An aspartate in one of the target's loops lay against the starting nanobody's CDR3, where hydrophobic side chains and an arginine converged on it. The target was a cupin domain-containing protein from Halobacteria.

Target sequence: MSDEYSIVRVDDVEPKPSKSSGTDHVDLVEQLGCTEMRPKVWYLSPGDAMSYHRQTEQEELYYVLRGPGRMKIAGELLDVPEGTAVRIPPETNRQVLNDTDSEHVWLIVGAPPATDDGRPASGDD

Starting nanobody: QVQLVESGGGLVQAGGSLRLSCAASGFTLRIIDEWWYRQAPGKEREWVAAIQAKHGITWYADSVKGRFTISRDNAKNTVYLQMNSLKPEDTAVYYCNVLAIGRGGRATEYWGQGTQVTVSA

Predicted starting complex, target first:
């Protein structure tokens, strides 16, 4: 069995704006060659928000690397302090936002791997 | 207190057009994003279109893509939903929803009371 691994220093990678929200991110799937998960590091400037959306296949882990974090989940606005982990199953609507004066940083990991899995929020929330 | 007021609804024949407006009052809102939802009788409320204020990125439900256009007029603090090629299936009460940073510096969600759109065959 191979013990192959990969290492990247995220700070050495230039973030790119996402097409869905314009929010800067580093895509670790490409940087690390991930096969079973889709990790990304997201950078939110003051007033930034990701889209309010859902996934159709992927379960996602959201982790606040630099907070304070804020999320809308299933219609409810929540504080997500630094160092907090949030698990969100497929179909649950979610949005990350920055309503503070400083940069927020999130690690977001989706699995199983899927491309173009995100859809705009649905339902009454 | 902040209030959202939808307007521009009404009765229209299939194939026609309407433009909905959502005007915010109550000052000093920094809009993060704005959504139009609709709810037909006996059905769950569904999203229709959204616009992100900072980057102007828009999203549309598949059922309205190519027919509806969401836009903002920042000077009037108003968002619009231009609805073209209307179908009877578009009949619903349309609600605007705004996520905005108000006084106190935290994001808050606001809903309007809705405007009726009726599309006759």
């Amino acid at each position: 069995m191979s013990d192959e691994y990969s290492i990247v220093r995220v700070d050495d990678v230039e973030p790119k704006p996402s097409k869905s929200s314009g929010t800067d991110h580093v895509d670790l799937v490409e940087q690390l060659g991930c096969t079973e998960m889709r990790p990304k590091v997201w950078y939110l400037s003051p007033g930034d928000a990701m889209s309010y959306h859902r996934q159709t296949e992927q379960e996602e882990l959201y982790y606040v690397l630099r907070g304070p974090g804020r999320m809308k989940i299933a219609g409810e606005l929540l504080d997500v302090p630094e160092g907090t982990a949030v698990r969100i199953p497929p179909e649950t609507n979610r949005q990350v936002l920055n309503d503070t004066d400083s940069e927020h940083v999130w690690l977001i990991v989706g699995a199983p791997p899927a491309t173009d899995d995100g859809r705009p929020a649905s339902g009454d929330d | 207190q902040v209030q959202l007021v939808e307007s521009g609804g009404g009765l229209v024949q299939a194939g026609g057009s309407l433009r909905l407006s959502c005007a915010a009052s109550g000052f000093t809102l920094r809009i993060i994003d704005e959504w139009w939802y609709r709810q037909a009788p006996g059905k769950e409320r569904e999203w229709v279109a959204a616009i992100q204020a900072k980057h102007g990125i828009t999203w549309y439900a598949d059922s309205v893509k190519g027919r509806f256009t969401i836009s903002r007029d920042n000077a009037k603090n108003t968002v619009y939903l231009q609805m073209n090629s209307l179908k009877p299936e578009d009949t619903a009460v349309y609600y605007c929803n705004v996520l905005a940073i108000g006084r106190g510096g935290r994001a808050t969600e606001y809903w309007g009371q809705g405007t009726q759109v009726t599309v006759s065959a």

That aspartate was Asp99, numbering sequentially along each chain. The binder's CDR3 also reached the target's strand residues Arg70, Lys72 and Leu77, while CDR2 lay against the loops around Ser20 and Asp48. All structures and outcomes were computed from a model's assessment of the interface, and none was measured. Each variant was built on and compared with the best design so far, called the reference.

The first variant changed the binder's Trp59 to Met and Thr108 to Glu. Trp59, in CDR2, had hydrogen-bonded to the target's Ser20 backbone and rested on Ser51 and Pro120; Thr108, in CDR3, had grazed target Leu77. The variant was a better predicted binder and became the reference. Met59 only brushed Pro120 and Glu108 stayed marginal, so the contacts did not explain the gain.

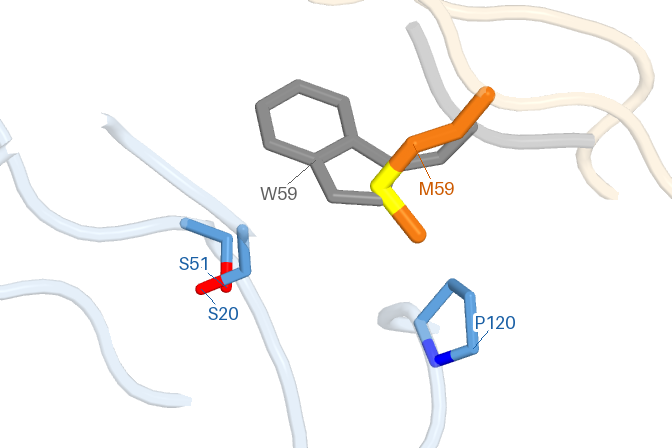
Trp59 to Met beside target Ser20, Ser51 and Pro120, with the old side chain gray, the new one orange and target residues blue. Each close-up shows one of several predicted models, with close polar atoms joined by dashes; the discussion ignores those that don't recur across predictions.

In CDR3, Leu99 to His was paired with Ala107 to Tyr. Leu99 had leaned on target Leu77, and Ala107 had nestled against target Asp99, bonding to it through the backbone. This variant scored far below the reference and could not be placed reliably. Histidine may have been too polar for a leucine neighbor, or tyrosine too bulky for alanine's space.

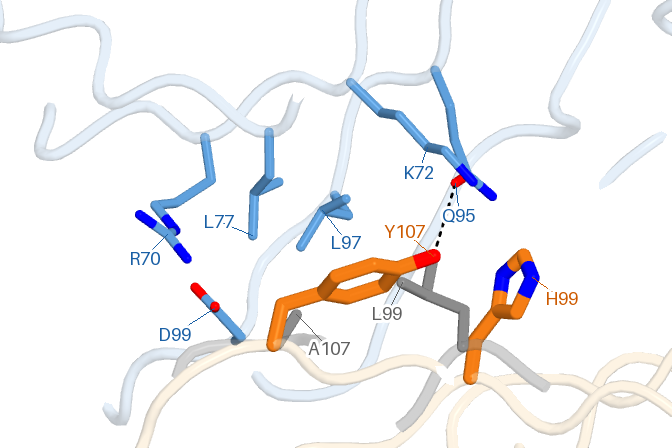
Ala107 to Tyr and Leu99 to His, with target Arg70, Leu77, Leu97 and Asp99.

Ala107 to Pro altered the same contact with target Asp99, together with Gln52 to Val at a CDR2 position that now only skimmed target Ser21 and Ala49. The edits were predicted to diminish binding greatly, and no dependable complex emerged. Proline lacks a backbone NH and may have broken the hydrogen bond, although the valine could also have contributed.

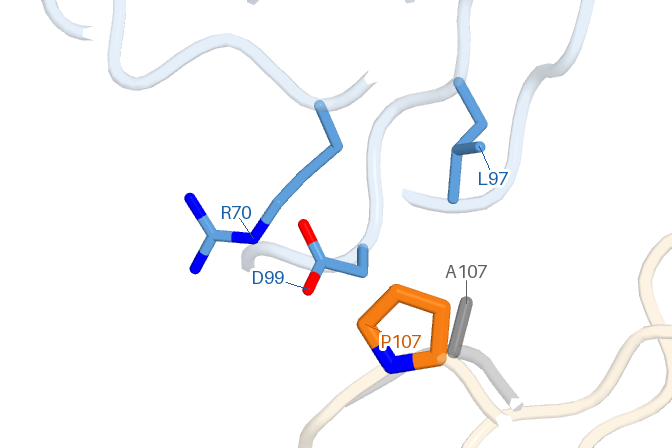
Ala107 to Pro, with target Arg70, Leu97 and Asp99.

Another variant combined Arg30 to Gly in CDR1 with Ile101 to Glu in CDR3. Arg30 had no lasting contact, whereas Ile101 lay against target Asp99. The result was a poorer predicted binder. Although binder Lys54 gained a hydrogen bond to target Ser45, Glu101 hardly reached Asp99, plausibly because the carboxylates repelled each other.

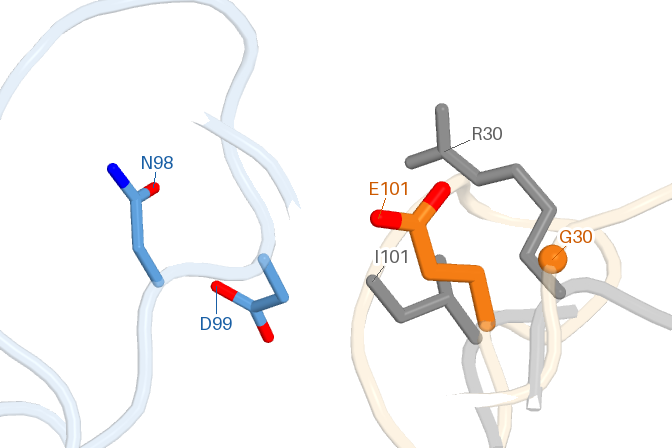
Ile101 to Glu and Arg30 to Gly, with target Asn98 and Asp99.

Ile57 to Glu in CDR2 was tested with Arg106 to Asn in CDR3. Ile57 had covered target Ser20 and Ser21. Arg106 had formed salt bridges with target Asp79 and Asp99 while lying against the like-charged Arg70. The variant scored far below the reference, with its placement uncertain. Losing either the positive charge or the isoleucine's nonpolar surface could account for this.

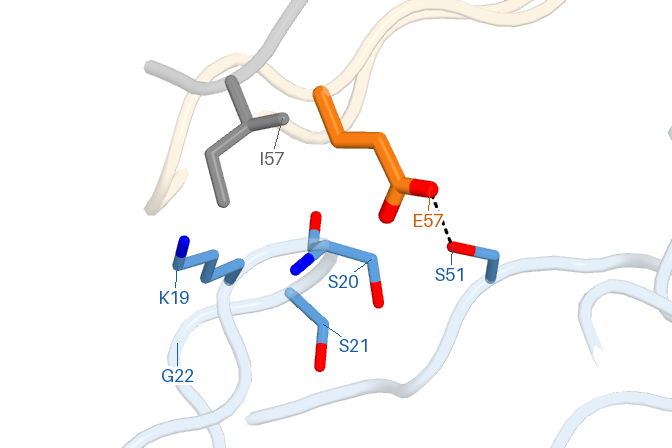
Ile57 to Glu, with target Lys19, Ser20, Ser21 and Gly22.

Gln52 to Gly removed the side chain near target Ser21 and Ala49, and Glu109 to Leu replaced a CDR3 residue salt-bridged to target Lys72. Together they were predicted to boost binding, and both were carried forward. Gly52 made no stable contact, but Leu109 settled against Lys72 and Leu77. The binder's Leu99 also gained contact with target Leu97, Arg45 with target Asp124, and Lys54 with target Ser45. A nonpolar cluster involving the lysine's hydrocarbon stem may have been worth more than the salt bridge.

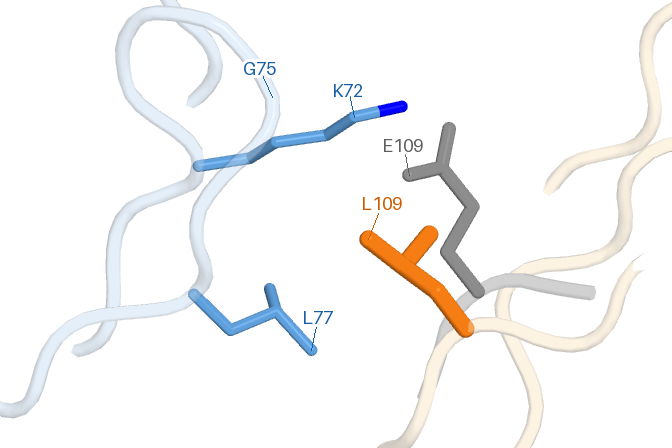
Glu109 to Leu, with target Lys72, Gly75 and Leu77.

Leu109 to Asn then altered that contact with target Lys72 and Leu77, alongside Ile32 to Pro at a CDR1 position lightly touching target Gly47, Ala49 and Leu97. This was a much poorer predicted binder, with no well-defined binding mode. Asparagine offers little nonpolar surface, and proline may have distorted CDR1.

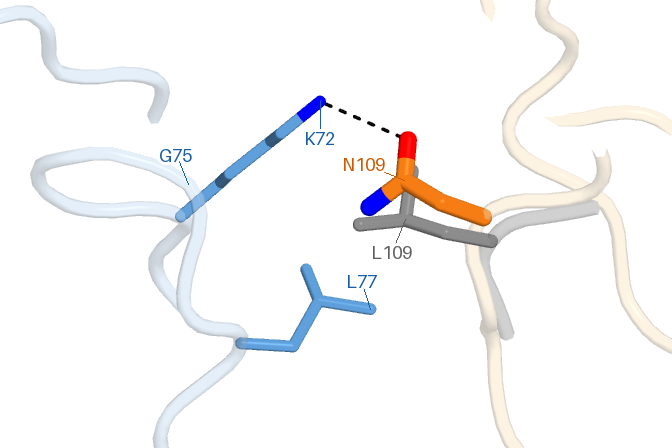
Leu109 to Asn, with target Lys72, Gly75 and Leu77.

Met59 to Trp and Leu109 to Glu restored starting residues where the reference touched target Pro120, and target Lys72 and Leu77, respectively. The variant scored below the reference. The hydrogen bond to Ser20 and the salt bridge to Lys72 returned, but the binder lost the links from Lys54 to Ser45, Leu99 to Leu97 and the Ala107 backbone to Arg70. Because Gly52 was still present, it appeared insufficient to sustain those contacts by itself.

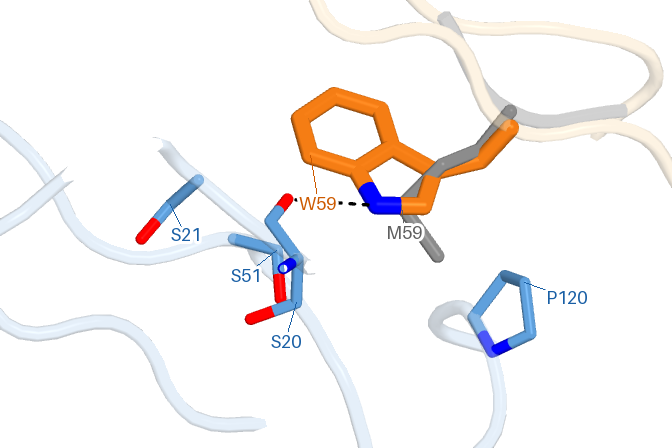
Met59 to Trp, with target Ser20, Ser21, Ser51 and Pro120.

Asp33 to Tyr in CDR1 was combined with Arg106 to Leu. Asp33 had hydrogen-bonded to target Gln95, and Arg106 had bridged target Asp79 and Asp99. Predicted binding was greatly diminished, and the complex had no reliable geometry. Leucine cannot form salt bridges, and tyrosine may have been too large beside Gln95.

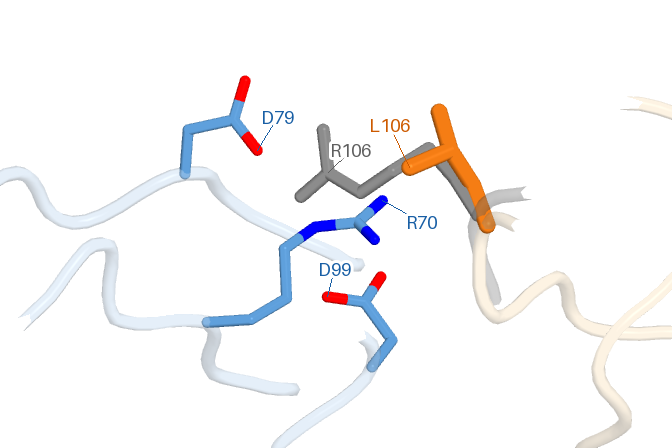
Arg106 to Leu laid onto the reference's pose, with target Arg70, Asp79 and Asp99.

Asp33 to Glu lengthened the partner of target Gln95, while Leu99 to Val shortened the residue resting on target Leu77 and Leu97. Despite the chemical similarity, the variant scored far below the reference. Glu33 kept the hydrogen bond, but Val99 only grazed target Lys72, Gln95 and Leu97, and binder Arg45 lost its packing against target Asp124. Valine was probably too short for the patch, though a cost from the longer acid could not be excluded.

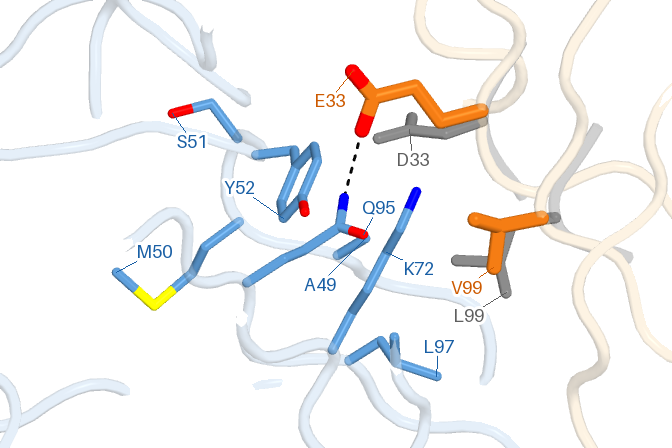
Asp33 to Glu and Leu99 to Val, with target Tyr52, Lys72, Gln95 and Leu97.

Leu99 to His was tried again, between target Leu77 and Leu97, this time with Arg30 to Leu at a position lacking a steady partner. The variant was a far poorer predicted binder and could not be positioned with confidence. Both His99 variants had now behaved alike, suggesting that a polar ring suited this patch badly.

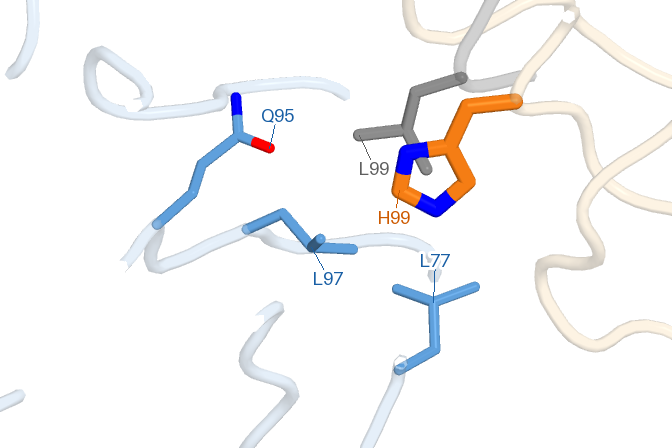
Leu99 to His, with target Leu77, Gln95 and Leu97.

Met59 to Trp, beside target Pro120, was also paired with Arg103 to Ser, at a CDR3 position with no persistent contact. The pair was predicted to diminish binding. Trp59 bonded to the target's Ser20 backbone and touched Pro120, Ser103 stayed free, and binder Arg45 lost its packing against target Asp124. Methionine had been on the favored side of every comparison with tryptophan, perhaps because its flexibility let the rest of the interface settle, but it was never tested alone.

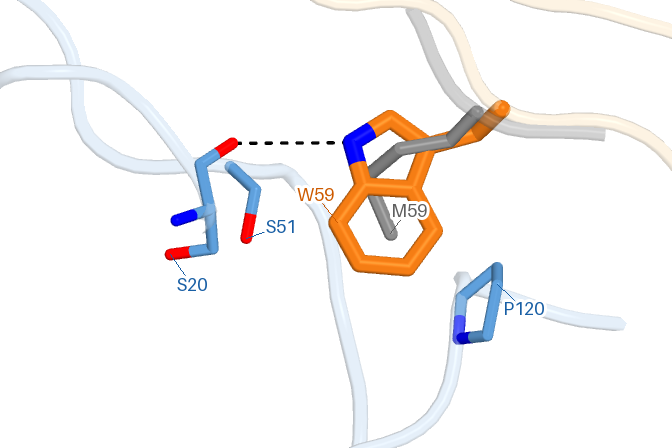
Met59 to Trp, with target Ser20, Ser51 and Pro120.

Ile101 to Asn and Arg106 to Asp changed residues that both lay against target Asp99, the arginine also pairing with Asp79. The variant scored far below the reference and yielded no trustworthy arrangement. An acid at position 106 would probably be repelled by those aspartates, and asparagine would reduce the nonpolar packing at 101.

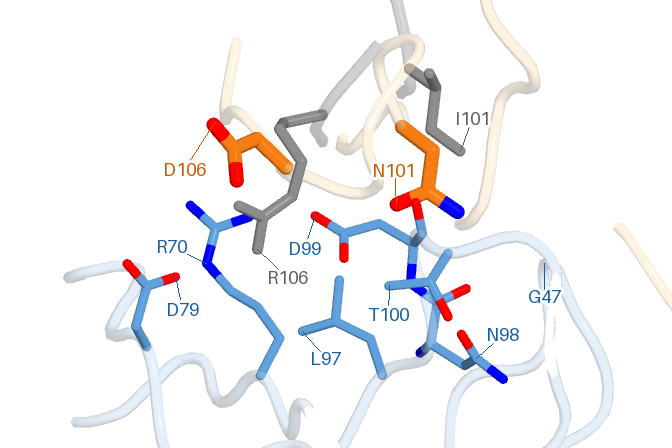
Arg106 to Asp and Ile101 to Asn laid onto the reference's pose, with target Arg70, Asp79 and Asp99.

Ile32 to Asn and Leu109 to Ser put polar residues where the binder had brushed target Gly47, Ala49 and Leu97 and rested on target Lys72 and Leu77. The edits were predicted to diminish binding sharply, leaving the orientation unresolved. Serine, like asparagine, could supply neither leucine's packing nor glutamate's salt bridge at 109. However, both variants had also replaced Ile32, so the causes remained entangled.

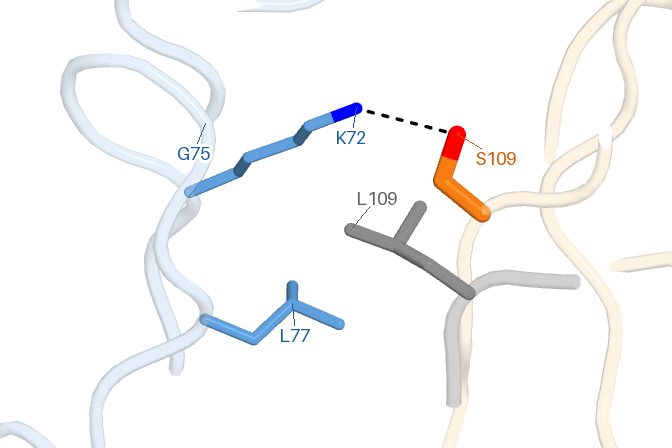
Leu109 to Ser, with target Lys72, Gly75 and Leu77.

Gly102 to Leu and Gly105 to Glu added side chains in CDR3, where Gly102 had no regular contact and Gly105 had skimmed target Asp99. The variant was a better predicted binder and became the reference. Neither new residue engaged the target steadily. Instead, binder Arg30 formed a salt bridge with target Asp101, Ile32 moved against target Asp99, and Arg106 exchanged its bridge to target Asp79 for a hydrogen bond to the target's Pro68 backbone. Replacing the flexible glycines may have reshaped or stiffened the loop.

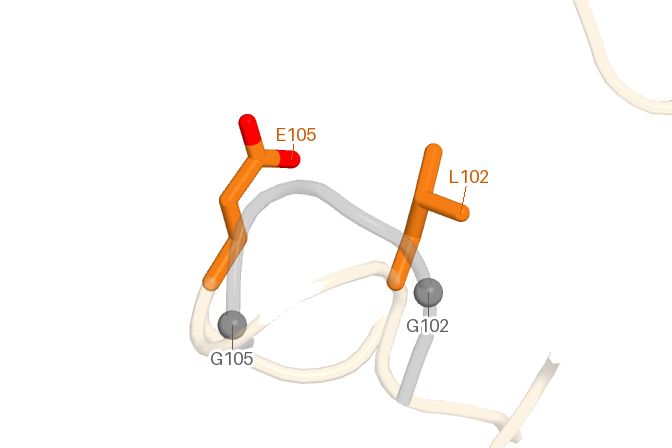
Gly105 to Glu and Gly102 to Leu, with no target residue close enough to be drawn.

This design was the best overall, scoring far above the start with a confidently modelled interface. It carried Gln52 to Gly, Trp59 to Met, Gly102 to Leu, Gly105 to Glu, Thr108 to Glu and Glu109 to Leu.

Final nanobody: QVQLVESGGGLVQAGGSLRLSCAASGFTLRIIDEWWYRQAPGKEREWVAAIGAKHGITMYADSVKGRFTISRDNAKNTVYLQMNSLKPEDTAVYYCNVLAILRGERAELYWGQGTQVTVSA

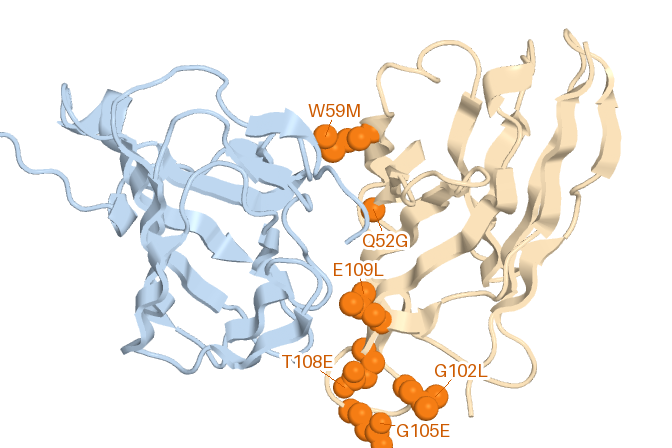
The whole final complex, with the target pale blue, the binder pale orange and side chains that differ from the start as orange spheres.

Since edits always came in pairs, preferences at single positions remained inferences. The predictions favored leucines at binder positions 99 and 109 to cover the target's Leu77, Leu97 and Lys72. Around target Asp99, they favored the positive Arg106, the nonpolar Ile32 and Ile101, and a small Ala107 with its backbone free to hydrogen-bond. Elsewhere, the best design placed a short acid at 33 against target Gln95, Ile57 against target Ser20 and Ser21, and a flexible Met59 against target Pro120, with the unedited Lys54 pairing with target Asp48. The predictions disfavored shorter or polar residues on the leucine patch, acids at 101 or 106, loss of the charge at 106, and bulk or proline at 107. Restoring an individual hydrogen bond or salt bridge was not favored when it came with the loss of packing elsewhere.